The starting design is an antibody Fv directed at an HTH ArsR-type domain-containing protein from the Parcubacteria group. All structures and outcomes here are computational predictions, and none comes from an assay.

Target sequence: MRFDSPEADLIFTALGNKTRRRILQRLSQKPARSISELARAFGISNTAASNQIKILEQAELVIRSQRGKYNHVILAPERTLEILLAIASQFS

Starting design: VH: QVQLRESGPGLVKPSQTLSLTCTVSGDSVNSIRHLWNWIRQRPGRGLEWIGYIYRLGEFWYNPSLRSRIAISLETAKNQLSLRLSSVSAADTAIYYCARMRLLRIGGTFSRLFDFWGQGTLVTVSS VL: DIQMTQSPSSLSASVGDRVTITCRASHNIESNLNWYQQKPGKAPKLLIYAANNLHSGVPSRFSGSGSRTDFTLTISSLQPEDFAAYYCQQYDSTPKTFGQGTRLEIK

Structure prediction before any mutation:
Amino acid sequence: MRFDSPEADLIFTALGNKTRRRILQRLSQKPARSISELARAFGISNTAASNQIKILEQAELVIRSQRGKYNHVILAPERTLEILLAIASQFS
Amino acid sequence: QVQLRESGPGLVKPSQTLSLTCTVSGDSVNSIRHLWNWIRQRPGRGLEWIGYIYRLGEFWYNPSLRSRIAISLETAKNQLSLRLSSVSAADTAIYYCARMRLLRIGGTFSRLFDFWGQGTLVTVSS
Amino acid sequence: DIQMTQSPSSLSASVGDRVTITCRASHNIESNLNWYQQKPGKAPKLLIYAANNLHSGVPSRFSGSGSRTDFTLTISSLQPEDFAAYYCQQYDSTPKTFGQGTRLEIK
Repeated sequence: MRFDSPEADLIFTALGNKTRRRILQRLSQKPARSISELARAFGISNTAASNQIKILEQAELVIRSQRGKYNHVILAPERTLEILLAIASQFS
Repeated sequence: QVQLRESGPGLVKPSQTLSLTCTVSGDSVNSIRHLWNWIRQRPGRGLEWIGYIYRLGEFWYNPSLRSRIAISLETAKNQLSLRLSSVSAADTAIYYCARMRLLRIGGTFSRLFDFWGQGTLVTVSS
Repeated sequence: DIQMTQSPSSLSASVGDRVTITCRASHNIESNLNWYQQKPGKAPKLLIYAANNLHSGVPSRFSGSGSRTDFTLTISSLQPEDFAAYYCQQYDSTPKTFGQGTRLEIK
């Protein structure tokens, strides 16, 4: 990821909302089994949660992955690790 | 030094679940810097990425297999596992576990499989 | 999925020969390509990452070039230990995909 790219613009736009950052922080603890689980956890409608997840998916900050009967919402590990390493390299 | 070693049954009957374990030494499956992968090699077919898992259970599976795959971590034993359900002869392969690392190259990062297990042959046969 | 096509499928060569193996991606993958060597009965071993960077401990007779869709692995002077299968692998997108392999045999 390059900081001056359209890709970075999507990432920083997605991160520019408090609710989306709280969702990411919650997902860093463990995957959610469904959007409904996140909606209940944050006290918002399923539609509102779905809209927030779509924005995070567009930035590739979360992925949806089926396991068993649930389509999980998961923090995207490659993207999040890449962002961590990119930021760390700026201060070394 | 980092080592990975696959283990599990070498023979599985059709329609059953294939179950493999990868034991890691010299590194932690809970590492923040590495992703843990399963890759297989079918006879005459080359290499196929199955999926990966990351330290807190974050997983991504190859769409071609996603309905049949479950990858898990057992952090206490420093292990990852693969379960592949409803197997057929087409699932006969050498199964590898592999570590994926992100390595900085200029302004971006590469992704590379830097350590592999020796592989374990699983045959699906009546 | 990004399809990776290697050429040739197999190749016979003599010690000391210059060998070239090519890999073509179905989509632009920039330089997001690795090369692996696999000897019989062994796991693959990383040779080159990000199209043209030698992995630690890999002899300088190996080199990689190319970008976008067309990539090349070159062995400048073939040694007895270089007879193996070679695979390219893209990491531009998931699923990660490999070429079908090139088997390099002694003439």

Numbering is sequential along each chain, and residues without a VH or VL label belong to the target. In CDR-H2, VH F59 and W60 rest on the target's strands, while VH Y52, Y54 and E58 gather around P77. In CDR-H3, VH L102 and F109 lie along the helix bearing L81, E82 and L85. VH R111 forms salt bridges with E78 and E82, and E78 also engages VH Y52 and VL K96.

## Step 1: VH 56, 59 and 109

Relative to the starting design, three VH edits, L to V at position 56, F to Q at position 59 and F to L at position 109, greatly weaken the predicted association. No reliable pose emerges. The two phenylalanines had covered the strands and the helix respectively, so losing aromatic surface at both sites is a plausible cause.

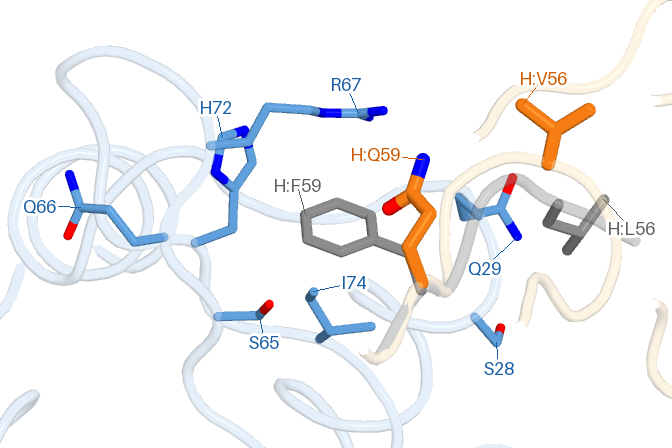
VH F59Q and L56V laid onto the earlier pose near S28, Q29, S65, R67 and I74, with old side chains gray, new ones orange and target residues blue. Only one of the repeated predictions is pictured each time, with dashes for its possible hydrogen bonds; the description keeps to bonds found in a majority of the models.

## Step 2: VH 54, 56 and 59

Weaker binding is computed for VH Y to G at position 54, L to F at position 56 and F to E at position 59. The variant cannot be placed with confidence. Glycine removes the ring that met P77 and glutamate replaces the one against the strands, losses that a larger residue at VH 56 apparently cannot offset.

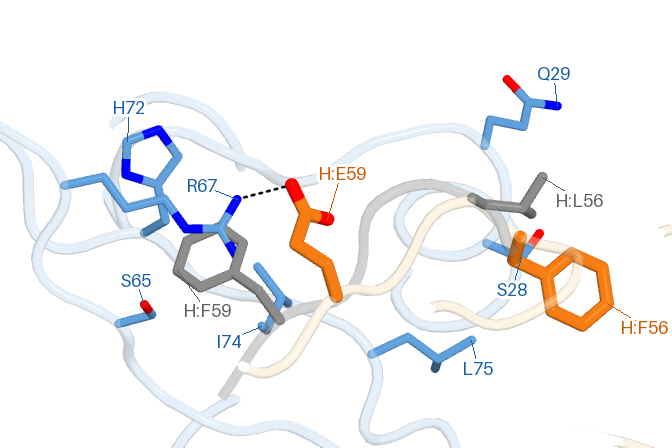
VH F59E and L56F with target S28, Q29, S65, R67, H72 and I74.

## Step 3: VH 104 and 111

Changing VH R to G at position 104 and R to Y at position 111 appears to hurt predicted binding. The pose is uncertain. VH R104 only grazed S89, whereas VH R111 paired with E78 and E82, making the loss of its charge the likelier explanation.

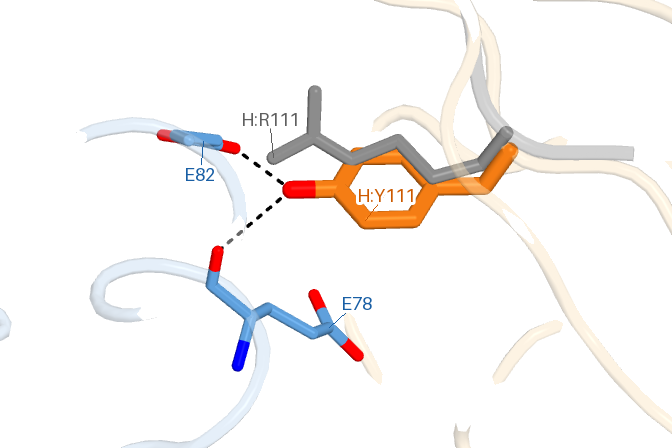
VH R111Y with target E78 and E82.

## Step 4: VH 33 and 111, VL 52

With VH R to M at position 33, VH R to K at position 111 and VL N to S at position 52, the binder is expected to hold the target less tightly. No dependable pose results, and the old contacts do not explain why: lysine keeps the charge facing E78 and E82, and the other two positions had little or no contact.

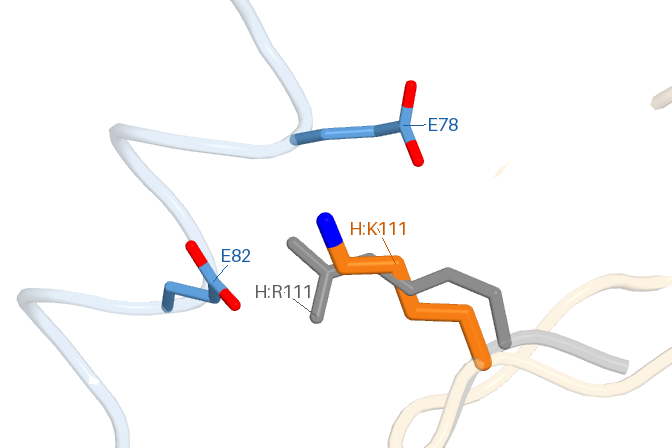
VH R111K with target E78 and E82.

## Step 5: VH 54 and 56

The variant with VH Y to W at position 54 and L to N at position 56 shows much better predicted binding and becomes the current lead. Tyrosine met only P77, but the broader tryptophan spans L75, A76, P77 and L81. VH N56 settles against S28 and Q29, which leucine merely brushed, and hydrogen-bonds to the L75 backbone. VH R55 gains hydrogen bonds to S28 and VH E58 a salt bridge to R67, although VH F59 loses much of its strand contact. Either edit, or both, could underlie the gain.

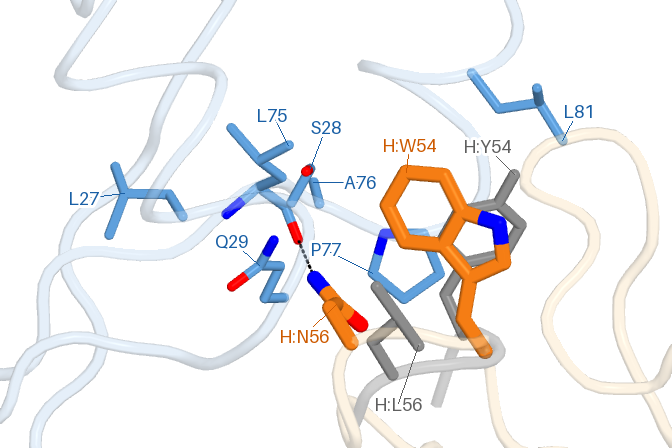
VH Y54W and L56N with target S28, Q29, L75, A76, P77 and L81.

## Step 6: VH 32, 100 and 102

If VH is changed from I to M at position 32, M to N at position 100 and L to V at position 102, it is predicted to bind far worse. No credible pose remains. VH M100 lay against E78 and VH L102 against L81, E82 and L85, so shortening both may leave the helix poorly covered.

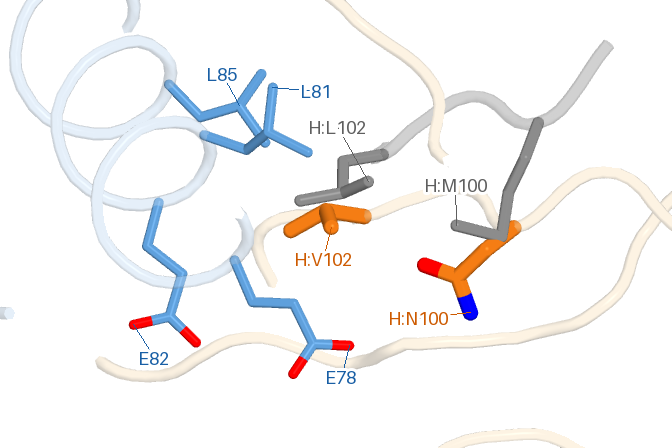
VH L102V and M100N with target E78, L81, E82 and L85.

## Step 7: VH 54, 58 and 107

Relative to the current lead, VH W to V at position 54, E to W at position 58 and G to L at position 107 sharply weaken the modelled association. The pose becomes unreliable. Valine probably cannot cover the surface around P77 as tryptophan did, while a bulky ring at VH 58 forfeits the R67 salt bridge and may crowd I74.

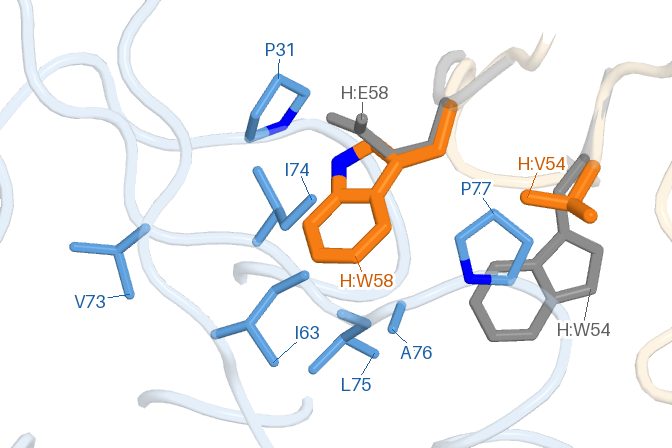
VH E58W and W54V laid onto the earlier pose near target I74, L75, A76 and P77.

## Step 8: VH 58 and 111

Much weaker binding is computed for VH E to I at position 58 with R to D at position 111. No trustworthy pose is found. Both residues formed salt bridges, but the aspartate is the stronger suspect, since it would bring negative charge up against E78 and E82.

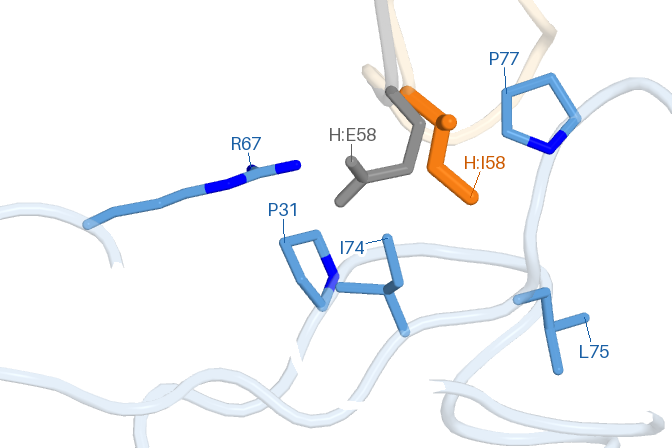
VH E58I laid onto the earlier pose near target R67, I74, L75 and P77.

## Step 9: VH 55, 58 and 108

Changing VH R to S at position 55, E to Q at position 58 and T to L at position 108 seems to reduce predicted binding. VH S55 loses the hydrogen bonds to S28. VH Q58 trades the R67 salt bridge for bonds to the L27 and L75 backbones, and VH L108 stays peripheral. VH W54 gains T80 but leaves L75, A76 and L81, which may outweigh the new bonds.

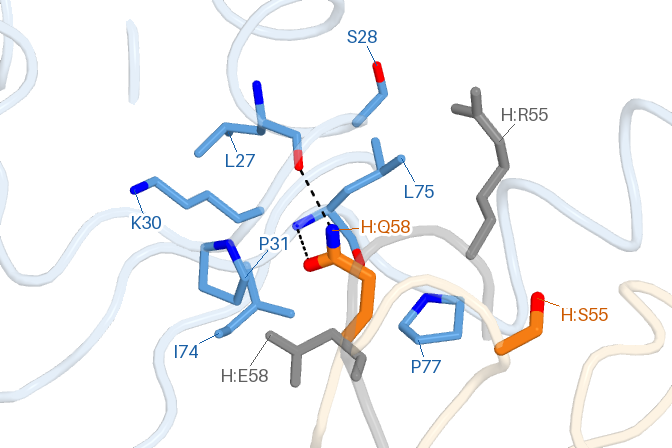
VH E58Q and R55S with target L27, S28, P31, I74 and L75.

## Step 10: VH 35, 104 and 107

With VH L to I at position 35, R to K at position 104 and G to E at position 107, the binder is expected to hold the target more tightly, and this variant becomes the current lead. VH I35 extends its contact from P77 to E78 and L81, suggesting that the branched side chain fits the start of the helix well. VH K104 adds a hydrogen bond to S89. VH E107 lies against R2 and makes a backbone-to-backbone bond with M1, which glycine hardly reached. The credit cannot be divided among them.

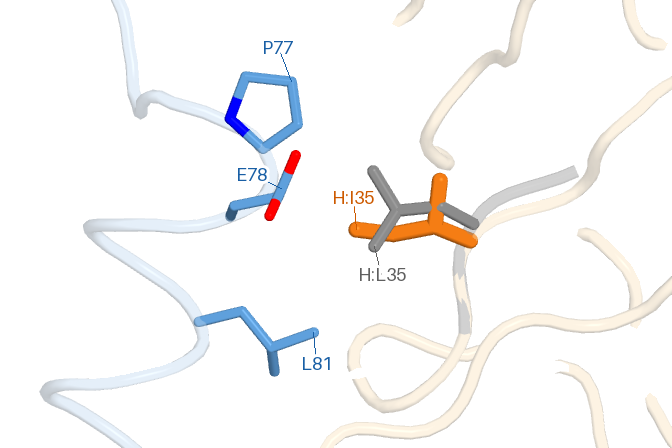
VH L35I with target P77, E78 and L81.

## Step 11: VH 102 and 111

The variant with VH L to V at position 102 and R to K at position 111 shows poorer predicted binding. Lysine preserves both salt bridges, and valine keeps L81 and L85 but no longer reaches E82. The VH K104 bond to S89 also disappears. These modest shifts do not single out a cause.

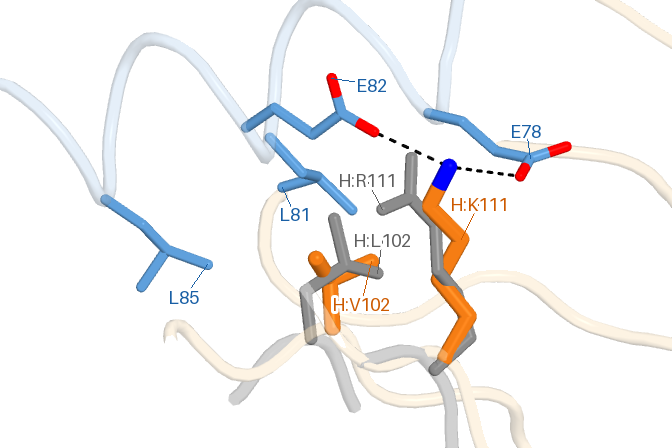
VH L102V and R111K with target E78, L81, E82 and L85.

## Step 12: VH 56, 58 and 111

If VH is changed from N to T at position 56, E to R at position 58 and R to K at position 111, it is predicted to bind worse. VH T56 bonds to the backbone of S28 instead of L75, VH R58 cannot pair with the like-charged R67, and VH K111 bridges only E78. VH W54 also loses L75 and A76, suggesting a less favorable seating of CDR-H2.

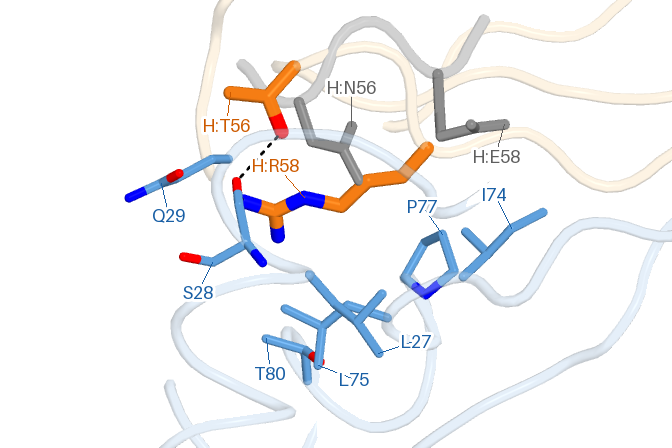
VH E58R and N56T with target S28, Q29, I74, L75 and P77.

## Step 13: VH 33, 58 and 111

Relative to the current lead, VH R to A at position 33, E to S at position 58 and R to K at position 111 leave the predicted association essentially unaltered. VH 33 remains marginal, and VH K111 keeps both salt bridges. VH S58 gives up R67 but bonds to the L75 backbone, while VH F59 gains a backbone hydrogen bond to S65. Gains and losses appear to balance, so the R67 salt bridge seems replaceable. The edits are not retained.

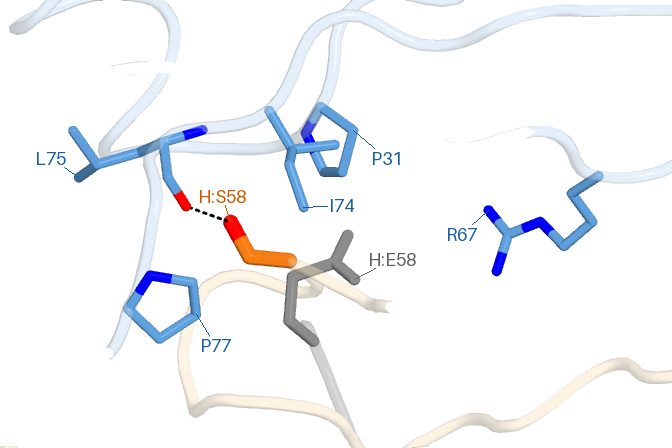
VH E58S with target R67, I74, L75 and P77.

## Step 14: VH 33 and 52

Far weaker binding is computed for VH R to T at position 33 with Y to S at position 52. VH 33 skims L81 both before and after. VH Y52, however, lay against P77 and E78 and hydrogen-bonded to E78, whereas serine makes no lasting contact. Losing this ring and its hydroxyl is the probable cause, and VH W54 also slips off L75 and A76.

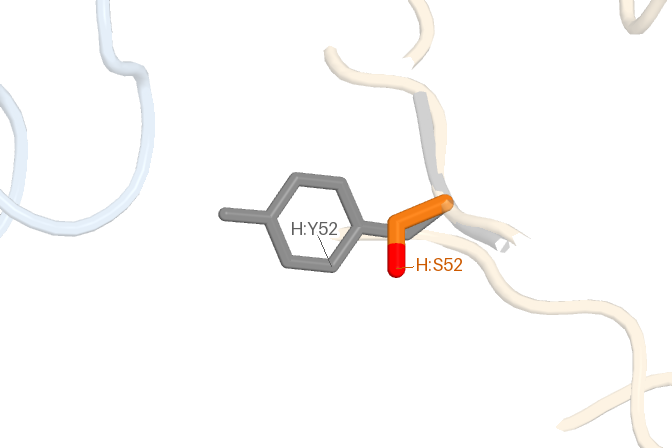
VH Y52S with the old binder laid onto the new pose, and no target residue close enough to be drawn.

## Step 15: VH 58, 60 and 111

Changing VH E to S at position 58, W to L at position 60 and R to K at position 111 appears to help predicted binding, and the variant becomes the current lead. VH S58 and K111 behave as in step 13. VH L60 rests on I63, a contact that tryptophan no longer held steadily. The smaller aliphatic side chain may suit this strand better, although the comparison with step 13 does not isolate it, because VH R33 is also kept here.

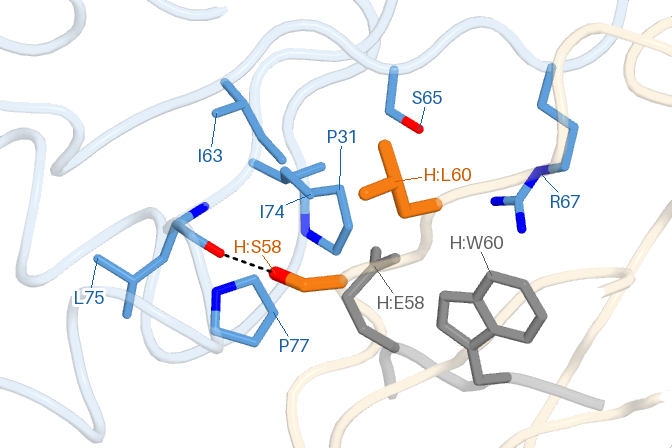
VH E58S and W60L with target I63, S65, R67, I74 and L75.

## Step 16: VH 32, 102 and 105

With VH I to F at position 32, L to V at position 102 and I to V at position 105, the binder is expected to bind about as before, so the current lead stands. VH F32 makes fuller contact with L84, VH V102 exchanges E78 for L85 while keeping L81, and VH 105 stays clear of the target. Valine at VH 102 is thus tolerable in this setting.

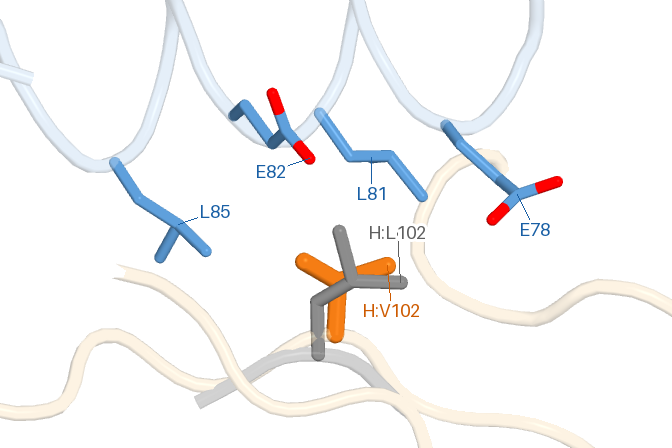
VH L102V with target E78, L81, E82 and L85.

## What the target asks of a binder

The best design is that of step 15, which carries the edits of steps 5, 10 and 15. It has a confidently modelled interface and is predicted to bind far better than the starting design.

Final design: VH: QVQLRESGPGLVKPSQTLSLTCTVSGDSVNSIRHIWNWIRQRPGRGLEWIGYIWRNGSFLYNPSLRSRIAISLETAKNQLSLRLSSVSAADTAIYYCARMRLLKIGETFSKLFDFWGQGTLVTVSS VL: DIQMTQSPSSLSASVGDRVTITCRASHNIESNLNWYQQKPGKAPKLLIYAANNLHSGVPSRFSGSGSRTDFTLTISSLQPEDFAAYYCQQYDSTPKTFGQGTRLEIK

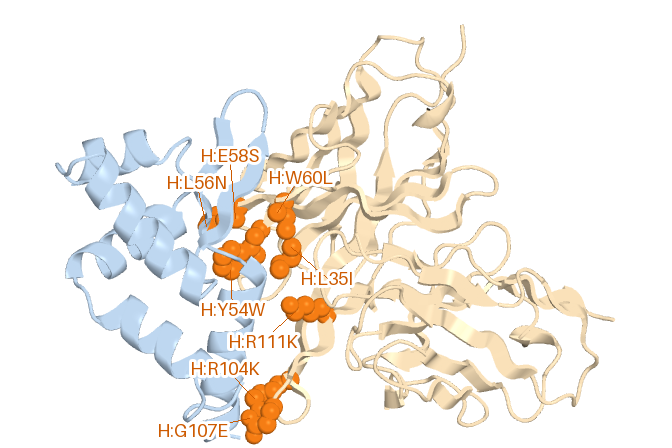
The final complex, with the target pale blue, the binder pale orange and side chains that differ from the start as orange spheres.

The predictions favor an interface centered on P77 and E78, with large aromatics at VH Y52 and W54 and the aliphatic VH I35 alongside. The acidic pair E78 and E82 calls for positive charge, supplied by arginine or lysine at VH 111 and supported at E78 by VL K96. VH M100, L102 and F109 provide hydrophobic cover along the helix, while VH K104 and E107 extend the contact to S89 and the target's N-terminus.

On the other flank, the predictions favor small polar residues, VH N56 and S58, that can bond to the backbone at L27 and L75, together with the nonpolar VH F59 and L60 on the strands. They argue against small residues at VH 52 or 54, polar replacements at VH 59, bulky or basic residues at VH 58, and loss or reversal of the charge at VH 111. Because every step combines edits, each of these preferences remains an inference.